The target is the bacterial zinc-dependent sulfurtransferase SufU.

Target sequence: MIDETFYEYLISRYKNLRNKGKIENADIVYEEGNPSCGDMIKIYVKLSEDKNVIEDVKFEGKGCTISQVSADILADMVKGKKIEEAKKLDKKEFISELGIELSPIRIKCALLAYKVFKMGAYGIKIDDEKI

Starting binder, a nanobody numbered sequentially: QVQLQESGGGLVQPGGSLRLSCAASGDVPSFNIEGWYRQSPGKQRELVATITKRGLAYHVYSVKGRFTISRENAKNAWYLQMNSLKPEDTGVYYCHAFYSFNNFSWGQGTQVTVSS

Predicted starting complex, target first:
Amino acid sequence: MIDETFYEYLISRYKNLRNKGKIENADIVYEEGNPSCGDMIKIYVKLSEDKNVIEDVKFEGKGCTISQVSADILADMVKGKKIEEAKKLDKKEFISELGIELSPIRIKCALLAYKVFKMGAYGIKIDDEKI
Amino acid sequence: QVQLQESGGGLVQPGGSLRLSCAASGDVPSFNIEGWYRQSPGKQRELVATITKRGLAYHVYSVKGRFTISRENAKNAWYLQMNSLKPEDTGVYYCHAFYSFNNFSWGQGTQVTVSS
């Protein structure tokens, strides 16, 4: 059962998504869905002129509050980083930055943006089980 | 048991600054998310800012650029620096922390009043 204060936090973050939108002429654009809950996340990444640093990250999506808030947090985490460092973002590190304990089912929703970012940045498909 | 205590509230003129502090005492766990909420007269309590244990800060749009959350791990304390205060920032400010599944703590609240 999700405690009431955790719900307050999620709703507040959802009402204040800072990175929702798209980027014209983004260097990386990738989209993926989560068949388990019907969520969809599309991520746009703009790199610096030398392609080394992430200048901006935006996302579009539909689905549950957890997946969209997690996408917003991911964007904040990787913005300003070197792309090669951001590609190595560890799953445990991302979950830790969410700061929220989630049931196994909800963790898949929370990891959708992480999956999309990794697949887009690496240019390969990553199986949910390998994450 | 952990107990959270706010300090630093008060009366201030528009454009002024305050610094809120939250101190945790007792059997203090490792918090996952520390935060500040506020409740304005006649409104529901709303999130103001959070910070994760790795230092990732988040501020709601209405306070971004004016308020800054920070933490001091060695003291089990976190802070809200509030600059450029406006009358609409008036309310009771509560510190809050999550530290495990279904485990959280609230402070008692501290009044912030910005007179117009």
């Amino acid at each position: 059962m999700i405690d009431e204060t955790f719900y307050e936090y999620l709703i507040s973050r959802y009402k204040n998504l800072r990175n929702k939108g798209k980027i014209e002429n983004a260097d990386i654009v990738y989209e993926e869905g989560n068949p388990s809950c019907g969520d969809m996340i599309k991520i746009y990444v703009k790199l610096s002129e030398d392609k080394n640093v992430i200048e901006d990250v935006k996302f579009e999506g539909k689905g549950c509050t957890i997946s969209q808030v997690s996408a917003d947090i991911l964007a904040d985490m990787v913005k300003g980083k070197k792309i090669e460092e951001a590609k190595k973002l560890d799953k445990k590190e991302f979950i830790s930055e969410l700061g929220i304990e989630l049931s196994p089912i909800r963790i898949k929703c929370a990891l959708l943006a992480y999956k999309v970012f990794k697949m887009g940045a690496y240019g390969i498909k990553i199986d949910d089980e390998k994450i | 048991q952990v107990q959270l205590q706010e300090s630093g509230g008060g009366l201030v003129q528009p454009g002024g600054s305050l610094r809120l502090s939250c101190a945790a005492s007792g059997d203090v766990p490792s918090f996952n998310i520390e935060g500040w909420y506020r409740q304005s007269p006649g409104k529901q309590r709303e999130l103001v800012a959070t910070i994760t244990k790795r230092g990732l800060a988040y501020h709601v749009y209405s306070v971004k650029g004016r308020f800054t959350i920070s933490r001091e791990n060695a003291k089990n304390a976190w802070y809200l620096q509030m600059n450029s205060l406006k009358p609409e920032d008036t309310g009771v400010y509560y510190c809050h922390a999550f530290y495990s599944f279904n485990n959280f703590s609230w402070g008692q609240g501290t009044q912030v009043t910005v007179s117009s």

All structures and binding outcomes described here are computed rather than measured.

The first trial makes the substitution Y58F in CDR2, where the binder's Tyr58 rests against target Arg13 and Arg18 and hydrogen bonds to the backbone of Asn16. The variant is predicted to engage the target far more strongly than the starting design, and becomes the current lead. Phe58 gives up the hydrogen bond but lies against all three residues, while binder Tyr61 gains contact with target Asn16 and binder Phe98 with target Tyr9. Removing the hydroxyl probably lets the ring, and the surface around it, settle into a better fit.

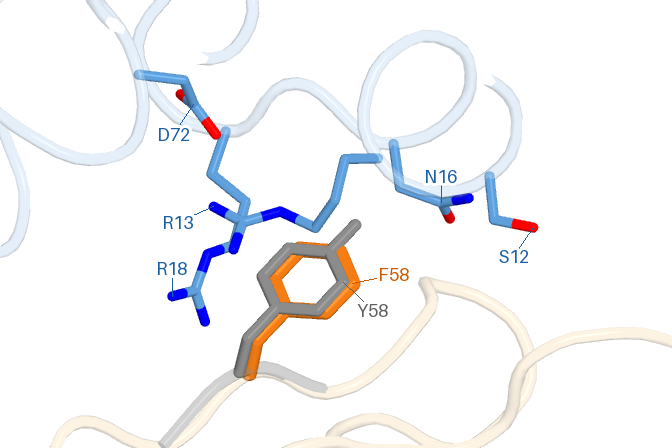
Y58F beside target Arg13, Asn16 and Arg18, with the old side chain in gray, the new one in orange and target residues in blue. These views use one predicted model apiece and draw its polar contacts as dashes; the discussion ignores those that don't recur across predictions.

The second trial combines T50L, L56A and F104E. Binder Thr50 touches target Tyr9, Leu56 meets target Asp76 and Met77, and Phe104 meets target Asp3 and Thr5. The predicted binding outlook is strongly negative, and the current lead stands. The variant cannot be placed reliably on the target, so no contacts are available to explain the loss or assign it to one substitution.

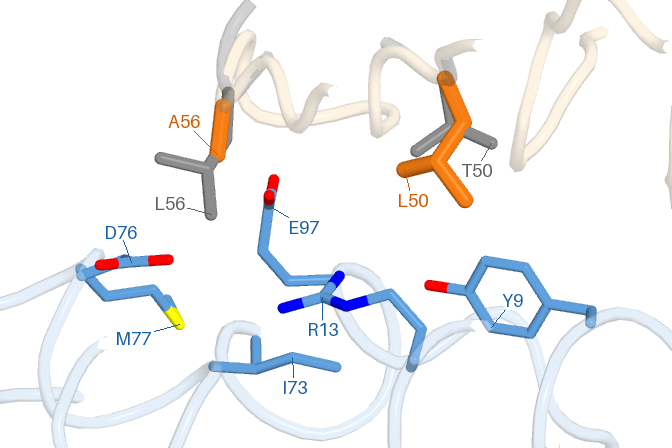
L56A and T50L, laid onto the earlier design's pose, near target Tyr9, Asp76 and Met77.

The third trial tests I33M in CDR1, where binder Ile33 sits against target Tyr9 and Gly99. The computed effect is inconsequential, and the substitution is not retained. Met33 keeps only the Tyr9 contact, and binder Phe98 loses target Phe6. One hydrophobic side chain apparently serves about as well as the other against the tyrosine ring.

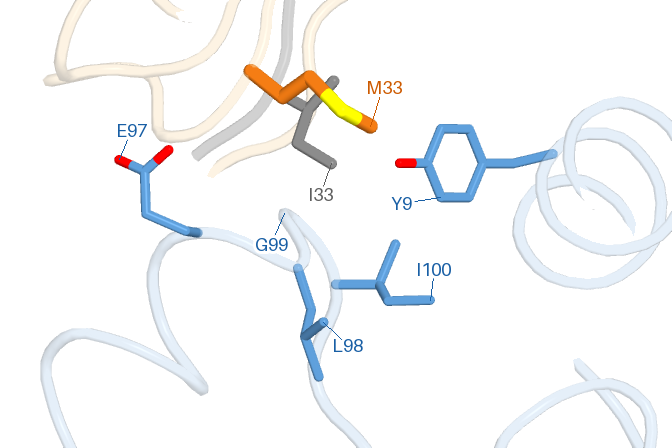
I33M near target Tyr9 and Gly99.

The fourth trial introduces F101I in CDR3, where binder Phe101 only grazes target Glu101. The variant's predicted grip is no tighter or looser than before, leaving the current lead unchanged. Ile101 reaches target Ile2 and Glu101, but this extra side-chain contact seems to be worth little.

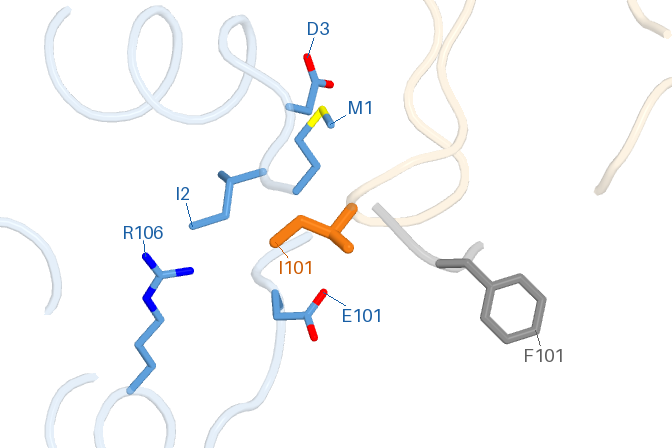
F101I near target Ile2 and Glu101, with the old binder laid onto the new pose.

The fifth trial, F98D, replaces a CDR3 ring that nestles among target Thr5, Phe6 and Tyr9. In the modelled complex, the variant binds far less favorably than the current lead and is discarded. Asp98 makes only glancing contact with target Gly99 and Ile100. A short, charged side chain probably cannot cover this largely aromatic patch, and would be costly to withdraw from water.

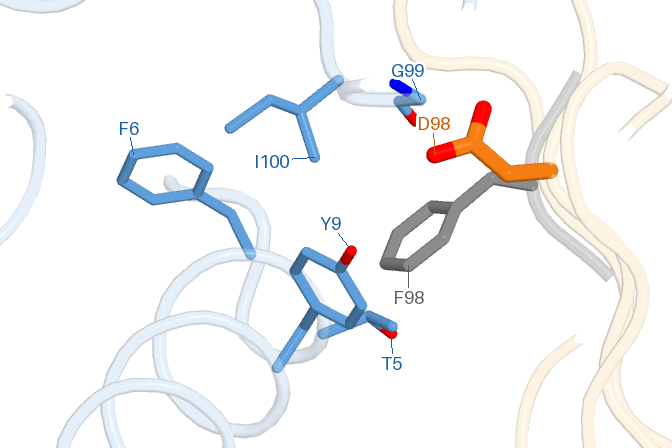
F98D beside target Thr5, Phe6 and Tyr9.

The sixth trial, F101L, returns to binder Phe101 and its marginal contact with target Glu101. The variant is expected to engage the target about as strongly as the current lead, which stays in place. Leu101 touches target Phe6 and Glu101 while binder Phe98 loses Phe6, so one contact may simply be traded for another.

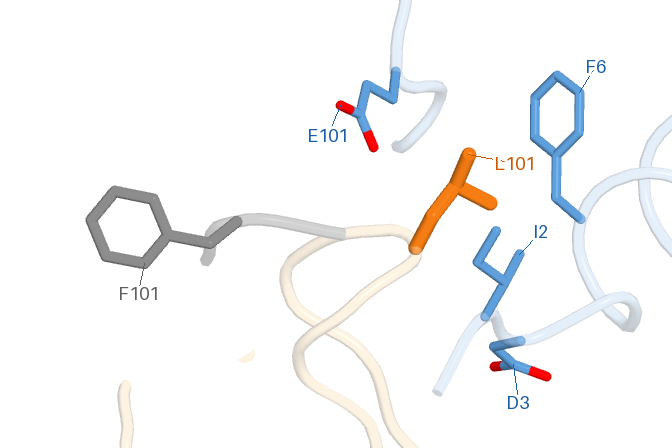
F101L near target Phe6 and Glu101, with the old binder laid onto the new pose.

The seventh trial joins I33M, T50V and L56G. Binder Ile33 and Thr50 both meet target Tyr9, Ile33 also meets target Gly99, and Leu56 lies against target Asp76 and Met77. The computed outlook for binding is negative, and none is kept. Met33 and Val50 preserve their predecessors' contacts, Gly56 makes no lasting one, and binder Phe98 exchanges target Phe6 for Ile100. Removal of the leucine is a plausible cause, although this trial does not isolate it.

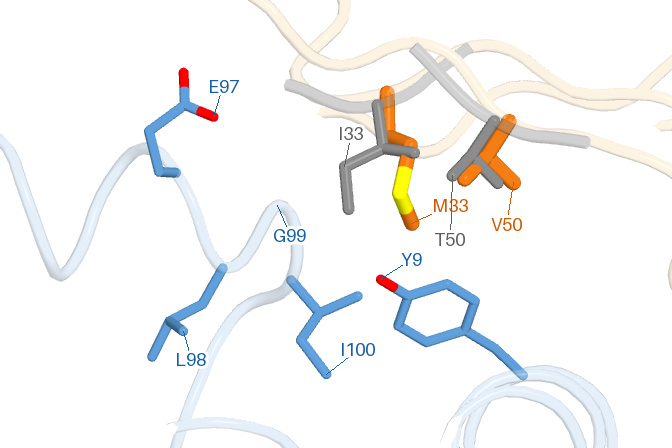
I33M and T50V near target Tyr9 and Gly99.

The eighth trial, F101G, removes the binder side chain that brushes target Glu101. The predicted verdict is beneficial, and the variant becomes the current lead. Gly101 forms a backbone hydrogen bond to that glutamate, and binder Asn32, Leu56 and Phe98 gain contacts with target Gly99, Glu97 and Ile100, respectively. Since isoleucine and leucine brought no gain, the loop seems to profit more from a close backbone approach than from hydrophobic bulk.

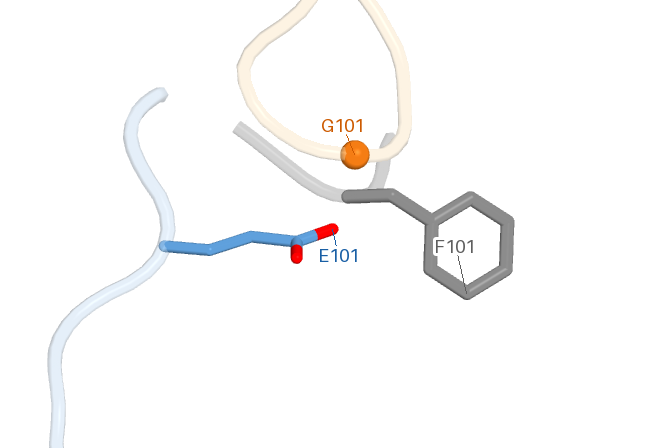
F101G beside target Glu101.

The ninth trial repeats I33M on this background, where binder Ile33 still touches target Tyr9 and Gly99. The modelled grip is essentially unchanged, and isoleucine stays. Met33 holds both contacts, again suggesting that the two side chains are interchangeable. Binder Arg54 gains a backbone hydrogen bond to target Glu97, while binder Asn32 and Leu56 lose their newly acquired contacts.

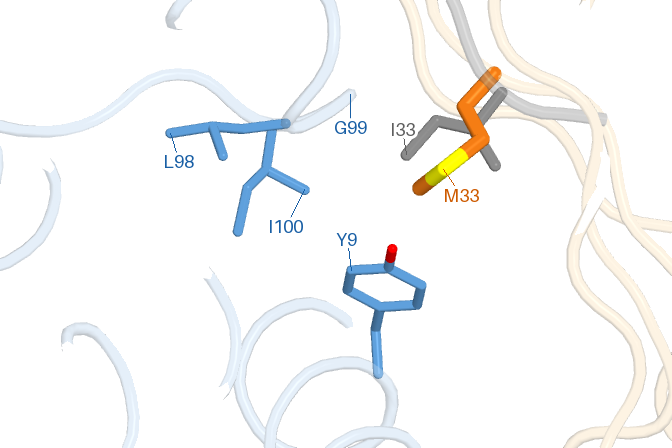
I33M among target Tyr9, Leu98, Gly99 and Ile100.

The tenth trial combines F58I, S100V and N102D. Binder Phe58 lies against target Arg13, Asn16 and Arg18; in CDR3, Ser100 skims target Glu101, and Asn102 touches it and hydrogen bonds to its backbone. The variant is predicted to bind far less favorably than the current lead and is dropped. No dependable binding geometry emerges. Losing the ring or placing an acid near the glutamate could each be harmful, but their effects cannot be separated from that of S100V.

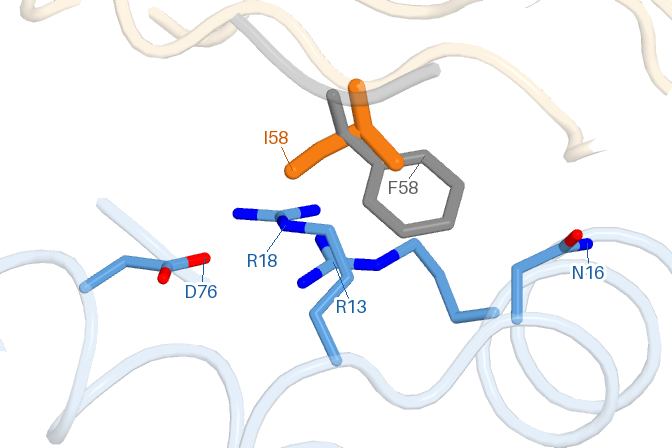
F58I with target Arg13, Asn16 and Arg18.

The eleventh trial, Y99L, alters a CDR3 residue with no persistent target contact. The variant is predicted to engage the target less strongly than the current lead, so tyrosine remains. Leu99 likewise has no stable partner, yet binder Asn32, Tyr37 and Leu56 lose contacts, while Arg54 gains a salt bridge to target Glu97 and Phe98 reaches target Gly99. Direct contacts do not explain the result; the tyrosine may support the loop's shape.

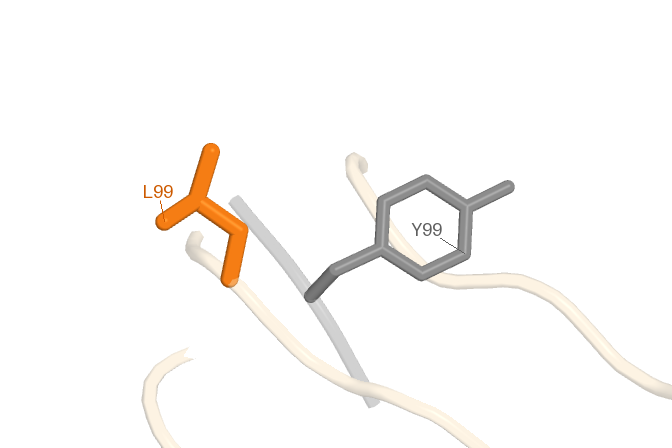
Y99L, with no target residue close enough to be drawn.

The twelfth trial brings together I33M, R54G and F104N. Binder Ile33 meets target Tyr9 and Gly99, Arg54 lies along target Glu93 and Glu97 with a salt bridge to the former, and Phe104 covers target Met1 and Ile2. The predicted binding outlook is positive, and all three enter the current lead. Met33 keeps both contacts, Gly54 makes a backbone hydrogen bond to target Glu97, and Asn104 touches target Thr5. Binder Lys64 gains contact with target Arg18, while binder Asn32 and Leu56 lose target Gly99 and Glu97, respectively. Because I33M alone was neutral, the gain probably involves one or both of the other substitutions.

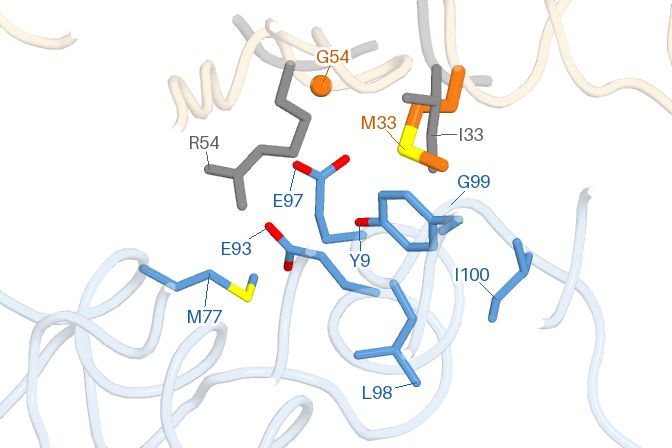
I33M and R54G near target Tyr9, Glu93, Glu97 and Gly99.

The thirteenth trial, F58W, enlarges the binder ring lying against target Arg13, Asn16 and Arg18. The computed verdict is neutral, and phenylalanine is retained. Trp58 keeps Arg13 and Asn16 but not Arg18; binder Thr50 loses target Tyr9, and binder Tyr61 its backbone hydrogen bond to target Asn16. The site appears to tolerate a larger ring without rewarding it.

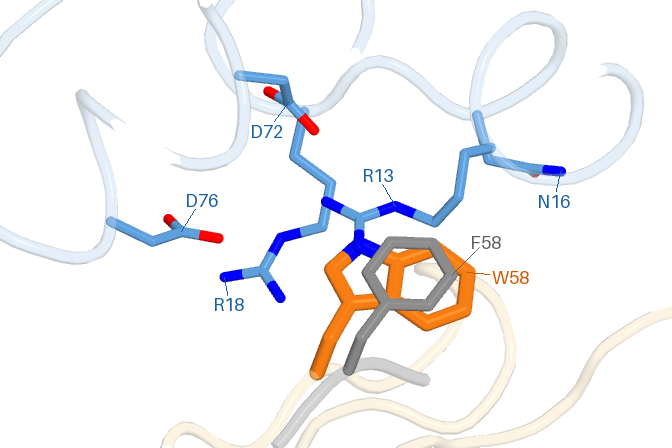
F58W beside target Arg13, Asn16 and Arg18.

The fourteenth trial makes G101D, where binder Gly101 hydrogen bonds through its backbone to target Glu101. The expected grip is neither tighter nor looser, and glycine stays. Asp101 preserves the bond despite bringing two negative charges together, which supports the inference that the backbone interaction matters most here.

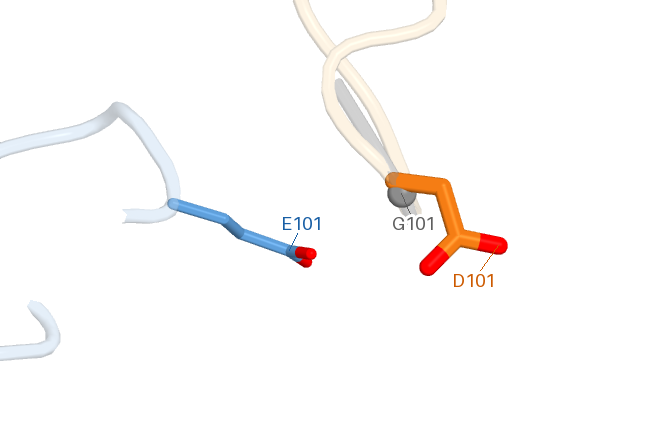
G101D beside target Glu101.

The fifteenth trial, L56V, shortens a CDR2 side chain that rests on target Asp76. In the modelled complex, the variant binds less favorably than the current lead and is set aside. Val56 touches target Glu97 instead, suggesting that hydrophobic character alone cannot replace the reach of leucine.

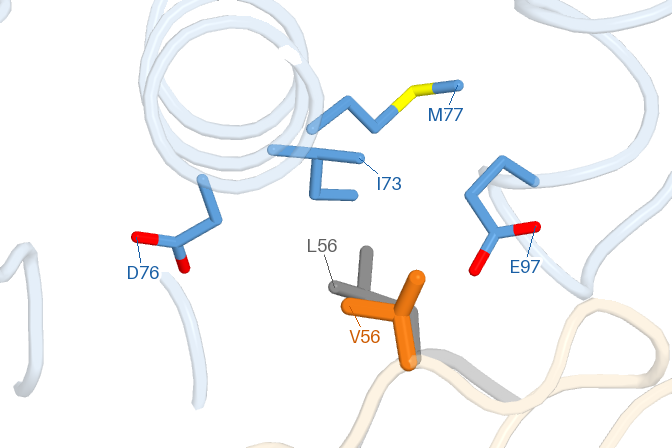
L56V near target Asp76, Met77 and Glu97.

The sixteenth trial, M33G, removes the binder side chain lying against target Tyr9 and Gly99. The variant is predicted to engage the target far less strongly than the current lead and is rejected. Gly33 holds neither contact. Binder Leu47, Phe98 and Asn102 also lose packing against target Tyr9, Thr5 and Glu101, respectively, although binder Asn32 and Phe98 gain target Gly99. Hydrophobic bulk at position 33 probably helps seat the surrounding interface.

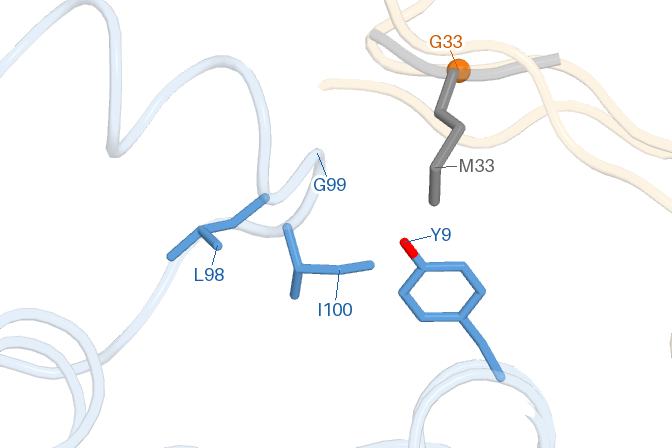
M33G near target Tyr9 and Gly99.

The seventeenth trial combines N32L, M33L and F98N. Binder Asn32 lightly brushes target Gly99 and Glu101, Met33 meets target Tyr9 and Gly99, and Phe98 contacts target Thr5, Phe6, Tyr9 and Ile100. The computed binding outlook is negative, and the current lead stands. Leu32 makes firmer contact and Leu33 keeps both partners, but Asn98 only skirts target Gly99 and Ile100, and binder Asn102 lets go of target Glu101. Given the result of F98D, loss of the ring is the likeliest cause, though it is not isolated here.

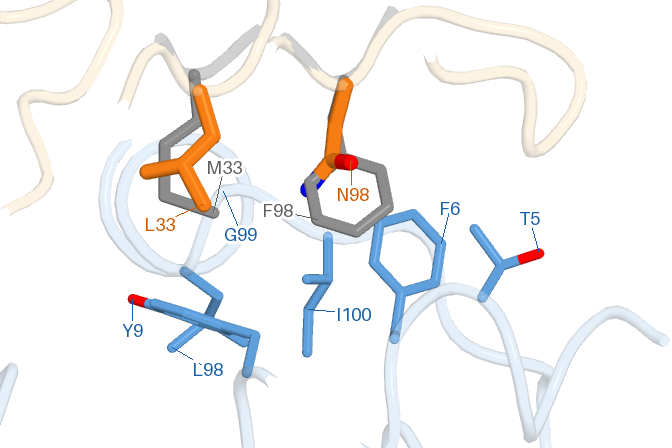
F98N and M33L near target Thr5, Phe6, Tyr9 and Gly99.

The best design overall comes from the twelfth trial and carries I33M, R54G, Y58F, F101G and F104N. It is predicted to bind far better than the starting nanobody, with a confidently modelled interface.

Final sequence: QVQLQESGGGLVQPGGSLRLSCAASGDVPSFNMEGWYRQSPGKQRELVATITKGGLAFHVYSVKGRFTISRENAKNAWYLQMNSLKPEDTGVYYCHAFYSGNNNSWGQGTQVTVSS

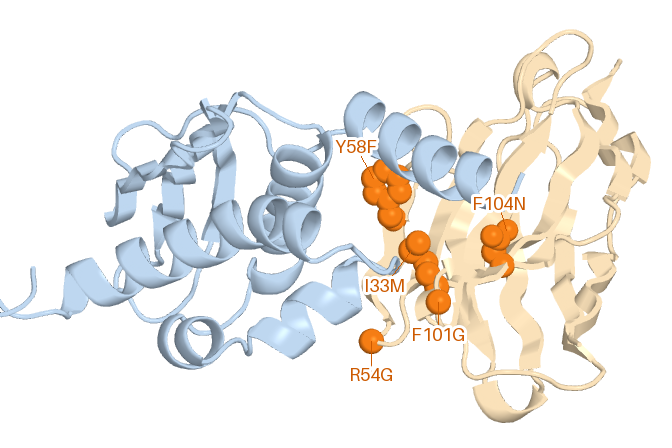
The whole final complex, with the target in pale blue, the binder in pale orange and the side chains that differ from the start as orange spheres.

The predictions favor a binder that covers the target helix around Thr5, Phe6 and Tyr9 with hydrophobic side chains, chiefly phenylalanine at binder position 98 and isoleucine or methionine at 33. Against target Arg13 and Asn16, they favor phenylalanine or tryptophan over tyrosine at binder position 58, and beside target Asp76, leucine at 56. The binder's framework adds contacts that were not tested by substitution, including a salt bridge from Arg45 to target Glu8 and packing by Leu47 and Tyr61.

Near the target's glutamates, the predictions favor backbone hydrogen bonds: glycine or aspartate at binder position 101 serves better than a bulky hydrophobic residue, and Gly54 is favored in combination with Met33 and Asn104. They argue against placing a small polar or charged residue at binder position 98, stripping the side chain from 33, shortening Leu56, or exchanging Tyr99 for leucine, even though that tyrosine has no lasting contact with the target.